Client: This site mixes hydrophobic side chains and exposed backbone with charged groups, several of them arginines. How can a binder cover the greasy parts while satisfying the polar ones? The target is a PadR N-terminal domain-containing transcription regulator from Pseudomonadota.

Target sequence: MSRAARKGGMHLAAFSLLLLAERGRHGLALHEGVNALLHESLQIDAGNLYRVLRDMEERGVVTSEWDTQGAGPARRVYAITPAGRKELAAWREDILARRQAFEVFLARYEDLEEPSS

Starting minibinder, 64 residues: ESATERILSRLFEEFIDRYGEDDPDLAYDVFVEVYDEAERNPDLSDEDSLVAAFERVYRRLRRR

The predicted pose of the binder on its target:
Amino acid sequence: MSRAARKGGMHLAAFSLLLLAERGRHGLALHEGVNALLHESLQIDAGNLYRVLRDMEERGVVTSEWDTQGAGPARRVYAITPAGRKELAAWREDILARRQAFEVFLARYEDLEEPSS
Amino acid sequence: ESATERILSRLFEEFIDRYGEDDPDLAYDVFVEVYDEAERNPDLSDEDSLVAAFERVYRRLRRR
């Protein structure tokens, strides 16, 4: 199993950056948003998301700041950076290549036939 | 994933269930801070110490 699969697999950084490119988000909203994009068998827990977010922040791909503008308590909001937009574009190309490979896999699998029992 | 990380994930889910109707964003922010504290402090590795850390961080953050 790949290291990416163990760290929440399935390009968790890519989905996070996609959502942050739409707008800044509090971490819970981001967690719920990523899980809403994923099949129910691929759901990611909060710890997995946070490790990815922290790595991205350490690499300058996202930032986080306390938003004190609302009526309630301050909350930590994540935002994509220009470096993050470059990484998101690279994720798009990676996903396209993987989708093509997955399509080939499934086509070859569907060509496998088993006798009737 | 470490034993500590599994405890933290479970405690976060329980904390969301207990307090999340009023302020789910706060529950997540508490989780993040305890997660970082546990990585810096190897003594924060058992359930009792992590529960105490959740409660302490919760009290501090709710005042902001």

Consultant: The binder lays its second helix across the site, with its first helix alongside. All structures and binding outcomes here come from computation, and none is measured. Each step is compared with the parent sequence, meaning the best design up to that point.

Client: What does E to R at position 5, in the first helix, do?

Consultant: Computed binding stays about level. E5 forms a salt bridge with target R51, whereas arginine lies against R51 despite their like charges. That suggests the bridge contributes little, and the parent sequence keeps E5.

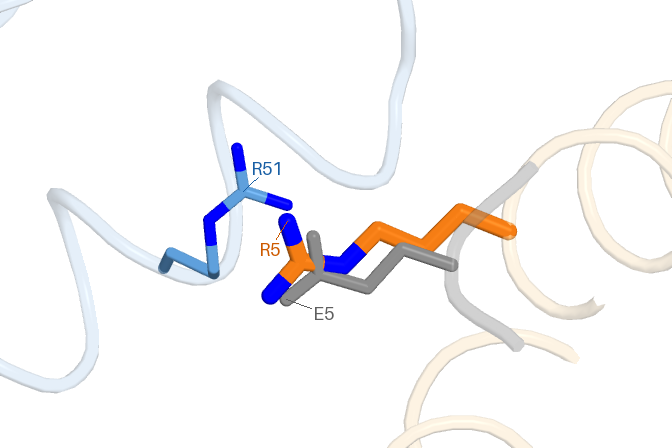
E to R at position 5 beside target R51, with the old side chain gray, the new one orange and target residues blue. In every panel, a dashed line is a polar contact in that particular model; the description keeps to bonds found in a majority of the models.

Client: And E to L at position 47, in the third helix?

Consultant: Expected affinity is essentially unchanged. Neither side chain makes a lasting contact with the target, so the leucine presumably has nothing there to bury itself against.

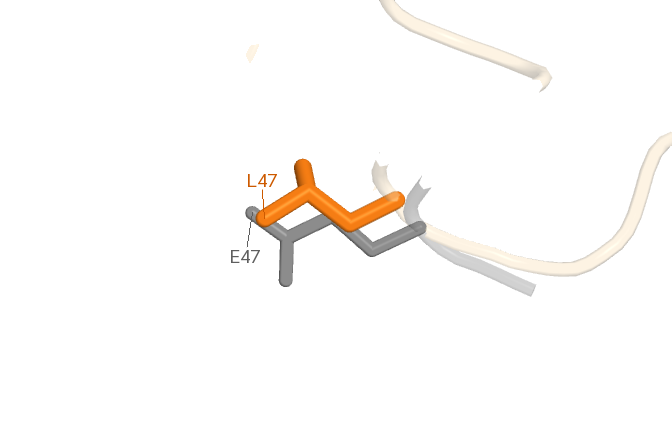
E to L at position 47, with no target residue near enough to draw.

Client: What about Y to E at position 28, in the second helix?

Consultant: That is predicted to impair binding. The tyrosine rests against target H26, G27 and L28, while the glutamate variant cannot be placed reliably. A carboxylate is probably a poor replacement for a packed ring, since removing its water is costly.

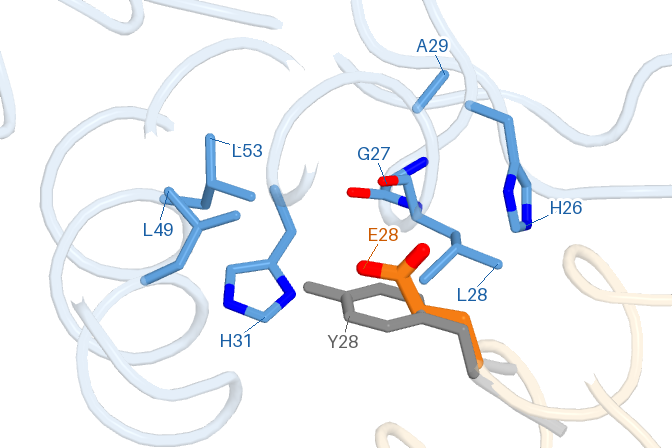
Y to E at position 28, overlaid on the parent's pose, with target residues including H26, G27 and L28.

Client: How does R to F at position 64, the binder's tail, fare?

Consultant: It makes little difference to computed binding. Arginine already touches target W66, and phenylalanine touches both W66 and A74. A chain end may be too mobile to profit from extra packing, and R64 stays.

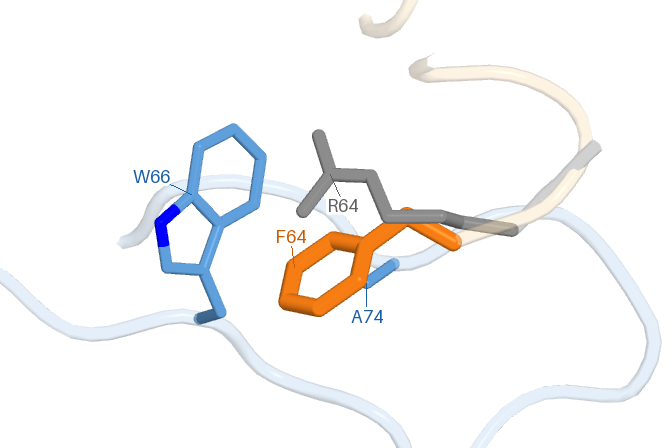
R to F at position 64, with target W66 and A74.

Client: Suppose the substitution is Y to A at position 28?

Consultant: Computed binding goes down sharply, and the variant has no dependable docking arrangement. A methyl group cannot fill the ring's space beside target H26, G27 and L28. Since alanine adds no charge, lost bulk is the likely problem it shares with glutamate.

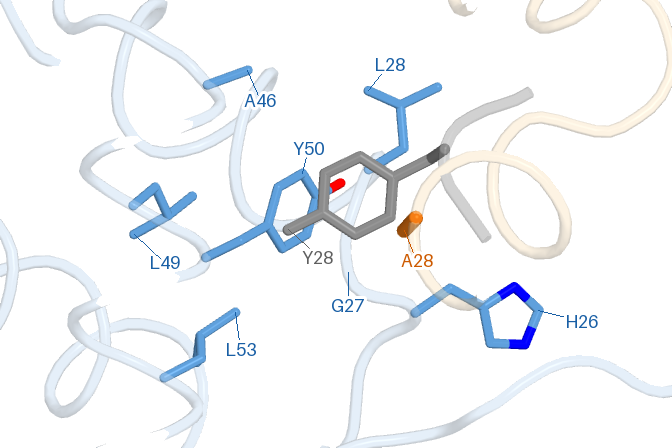
Y to A at position 28, with target residues including H26, G27, L28 and Y50.

Client: What follows from S to N at position 9, in the first helix?

Consultant: This is expected to enhance affinity greatly, and it enters the parent sequence. Serine only grazes target D45 and G47. The longer asparagine packs against D45 and hydrogen bonds to both D45 and the G47 backbone, so its amide appears to supply the necessary reach. Binder Y28 also gains a hydrogen bond to the backbone of target A46.

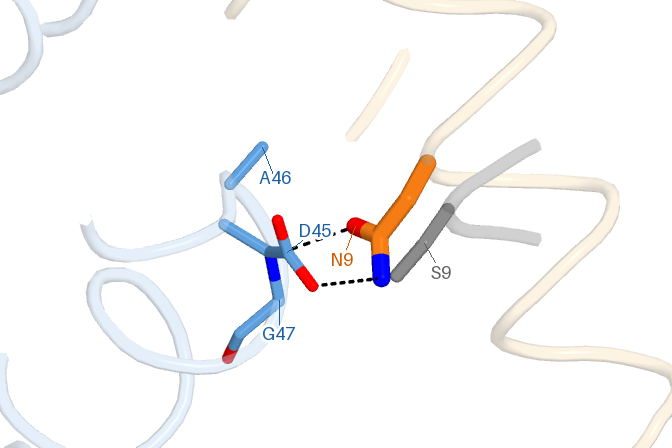
S to N at position 9, with target D45, A46 and G47.

Client: One turn along, what about F to W at position 12?

Consultant: Predicted binding falls, so F12 remains. Phenylalanine meets target L28, H31 and A46, but tryptophan misses H31. Binder Y28 also loses its contacts with target A46 and L49, which suggests the larger ring disturbs its neighbour's fit.

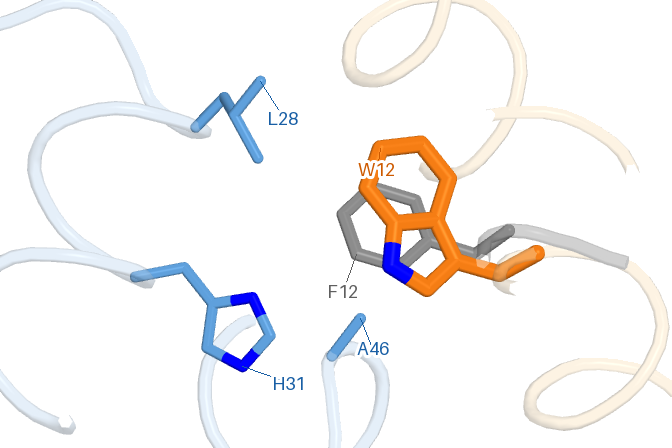
F to W at position 12, with target L28, H31 and A46.

Client: And Y to F at position 28?

Consultant: Computed binding goes up, and F28 is carried forward. In the current parent sequence, tyrosine sits among target G27, L28, A46, L49, Y50 and L53, hydrogen bonding to the A46 and Y50 backbone. Phenylalanine gives up those bonds, keeps the packing and adds target Y78. In this largely hydrophobic pocket, the hydroxyl may cost more to bury than its bonds repay.

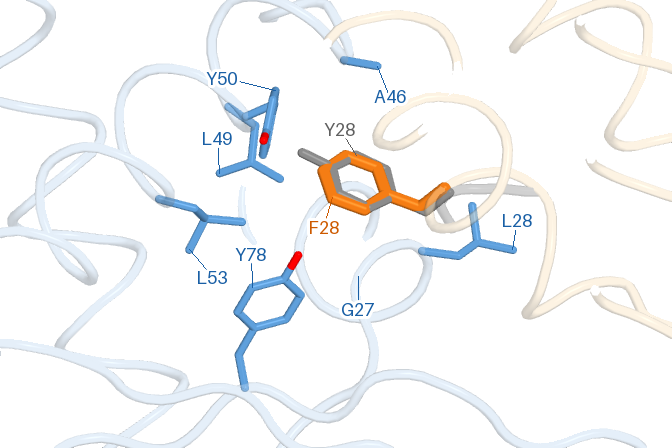
Y to F at position 28, with target residues including A46, L49, Y50, L53 and Y78.

Client: What happens with D to A at position 36, further along the second helix?

Consultant: The substitution is expected to reduce affinity. Aspartate packs against target Y50, hydrogen bonds to it and forms a salt bridge with target R54. Alanine merely brushes Y50. Packing and polar contacts disappear together, so this step cannot separate their contributions.

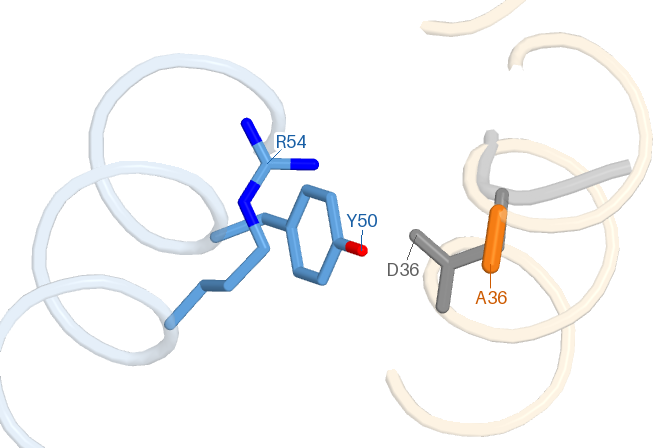
D to A at position 36, with target Y50 and R54.

Client: How about D to N at position 23, in the loop before that helix?

Consultant: It is predicted to improve binding by a wide margin, and N23 joins the parent sequence. Both residues lie against target P73, and binder I16 loses its contact with target L28, so the contacts do not explain the gain. Removing a charge from a very acidic stretch of the binder might ease internal repulsion, but that is conjecture.

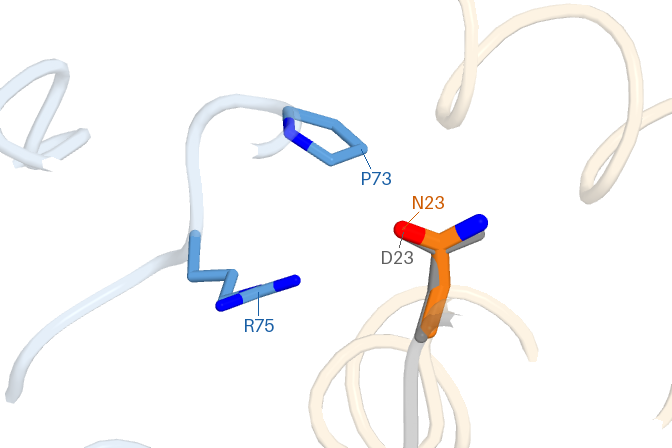
D to N at position 23, with target P73 and R75.

Client: What does D to Q at position 29, in the second helix, bring?

Consultant: A large drop in computed binding. Aspartate touches target W66 and hydrogen bonds to the backbone of target R76. Glutamine touches both but loses the bond, and binder F12 and N23 lose contacts too. The short carboxylate seems to match a backbone geometry that the longer amide cannot.

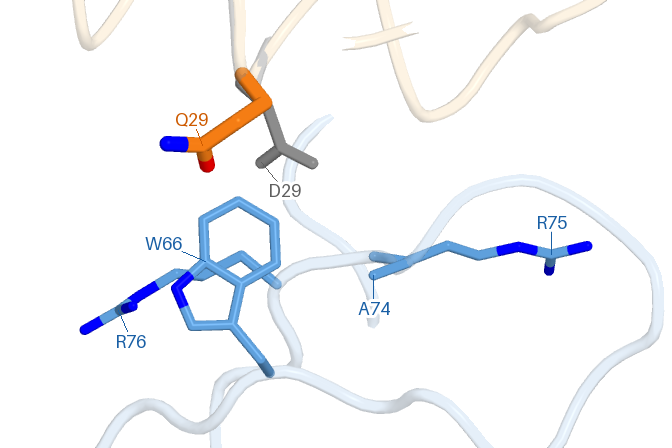
D to Q at position 29, with target W66, A74, R75 and R76.

Client: And F to E at position 31, in the same helix?

Consultant: This is predicted to impair binding severely. The ring covers target A46 and G47, whereas the variant's position on the target is uncertain. Such small residues leave a flat surface that probably suits a ring and offers a charge little compensation.

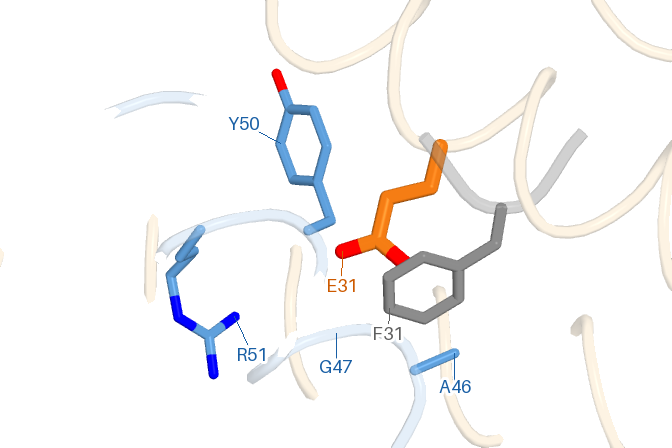
F to E at position 31, with target A46, G47, Y50 and R51.

Client: Back in the loop, what about D to T at position 22?

Consultant: Computed binding goes down. Neither residue holds a contact with the target, so the interface offers no direct explanation. A branched threonine may alter the loop's preferred shape.

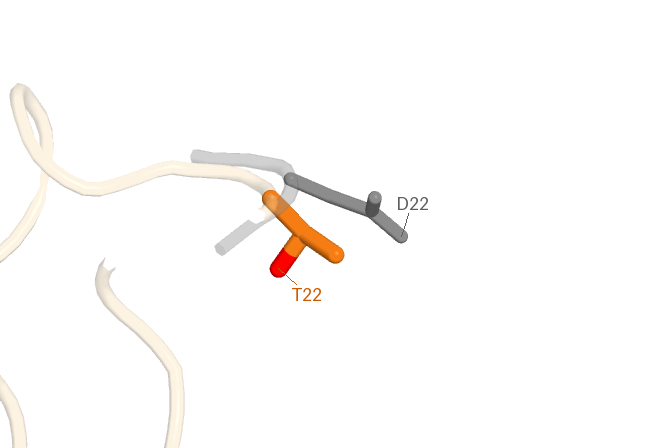
D to T at position 22, with no target residue near enough to draw.

Client: How does L to M at position 26, early in the second helix, compare?

Consultant: It is expected to reduce affinity, so leucine stays. Both side chains rest on target P73, leaving the cause unclear. Methionine is more flexible and may pay more to settle into the same contact.

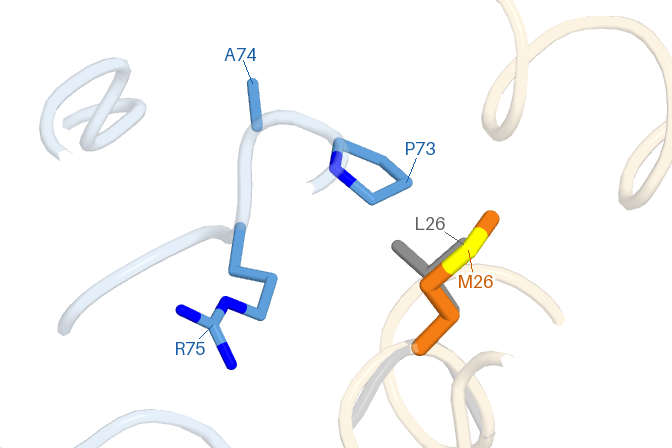
L to M at position 26, with target P73, A74 and R75.

Client: What about D to I at position 36?

Consultant: Predicted binding holds steady, and the parent sequence retains aspartate. Isoleucine loses the hydrogen bond to target Y50 and the salt bridge to target R54 but still packs against Y50, while binder N9 gains a bond to the backbone of target A46. Read beside alanine, this suggests that sufficient packing can stand in for the polar contacts.

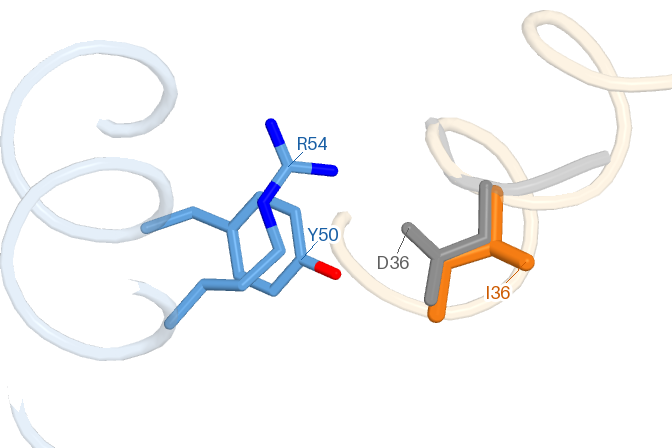
D to I at position 36, with target Y50 and R54.

Client: And L to I at position 26?

Consultant: No real change in affinity is expected, and L26 is kept. Isoleucine preserves the contact with target P73. Given the methionine result, a compact, branched side chain may suit this spot.

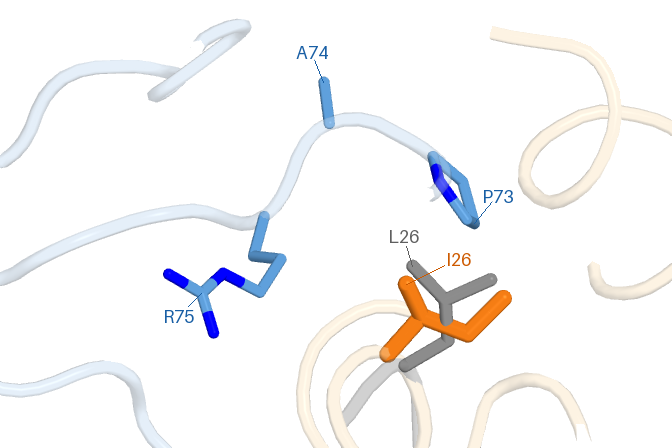
L to I at position 26, with target P73, A74 and R75.

Client: Which design comes out best overall?

Consultant: The one combining S to N at position 9, D to N at position 23 and Y to F at position 28. Its computed binding is far above the starting design's, and its interface is predicted with confidence.

Its sequence: ESATERILNRLFEEFIDRYGEDNPDLAFDVFVEVYDEAERNPDLSDEDSLVAAFERVYRRLRRR

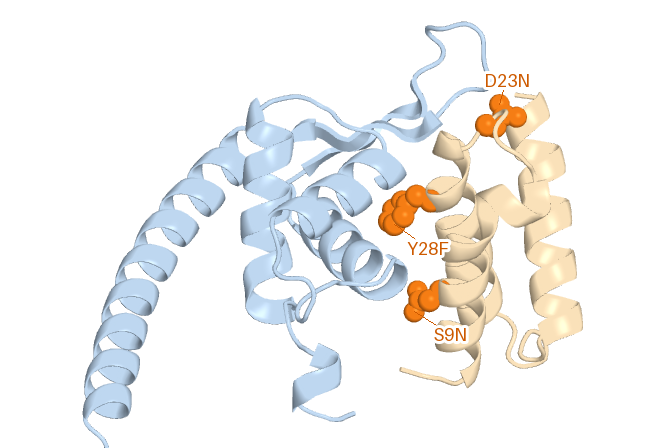
The whole final complex, with the target pale blue, the binder pale orange and side chains that differ from the start as orange spheres.

Client: So what does this target want from a binder?

Consultant: The predictions favor an aromatic centre: binder F28 in the pocket lined by target L49, Y50, L53 and Y78, binder F31 over target A46 and G47, and binder F12 against target L28 and H31. Around it, they favor polar side chains of matching length, with N9 reaching target D45 and G47, and D29 bonding to the backbone of target R76. Beside target P73, they prefer neutral asparagine at position 23 and leucine or isoleucine at 26. Position 36 accepts aspartate or isoleucine, both of which pack against target Y50.

They disfavor shrinking the side chain at 28, putting glutamate at 28 or 31, and enlarging F12 to tryptophan, as well as glutamine at 29, alanine at 36, methionine at 26 and threonine at 22. Positions 5, 47 and 64 look more tolerant, though that rests on a single substitution at each.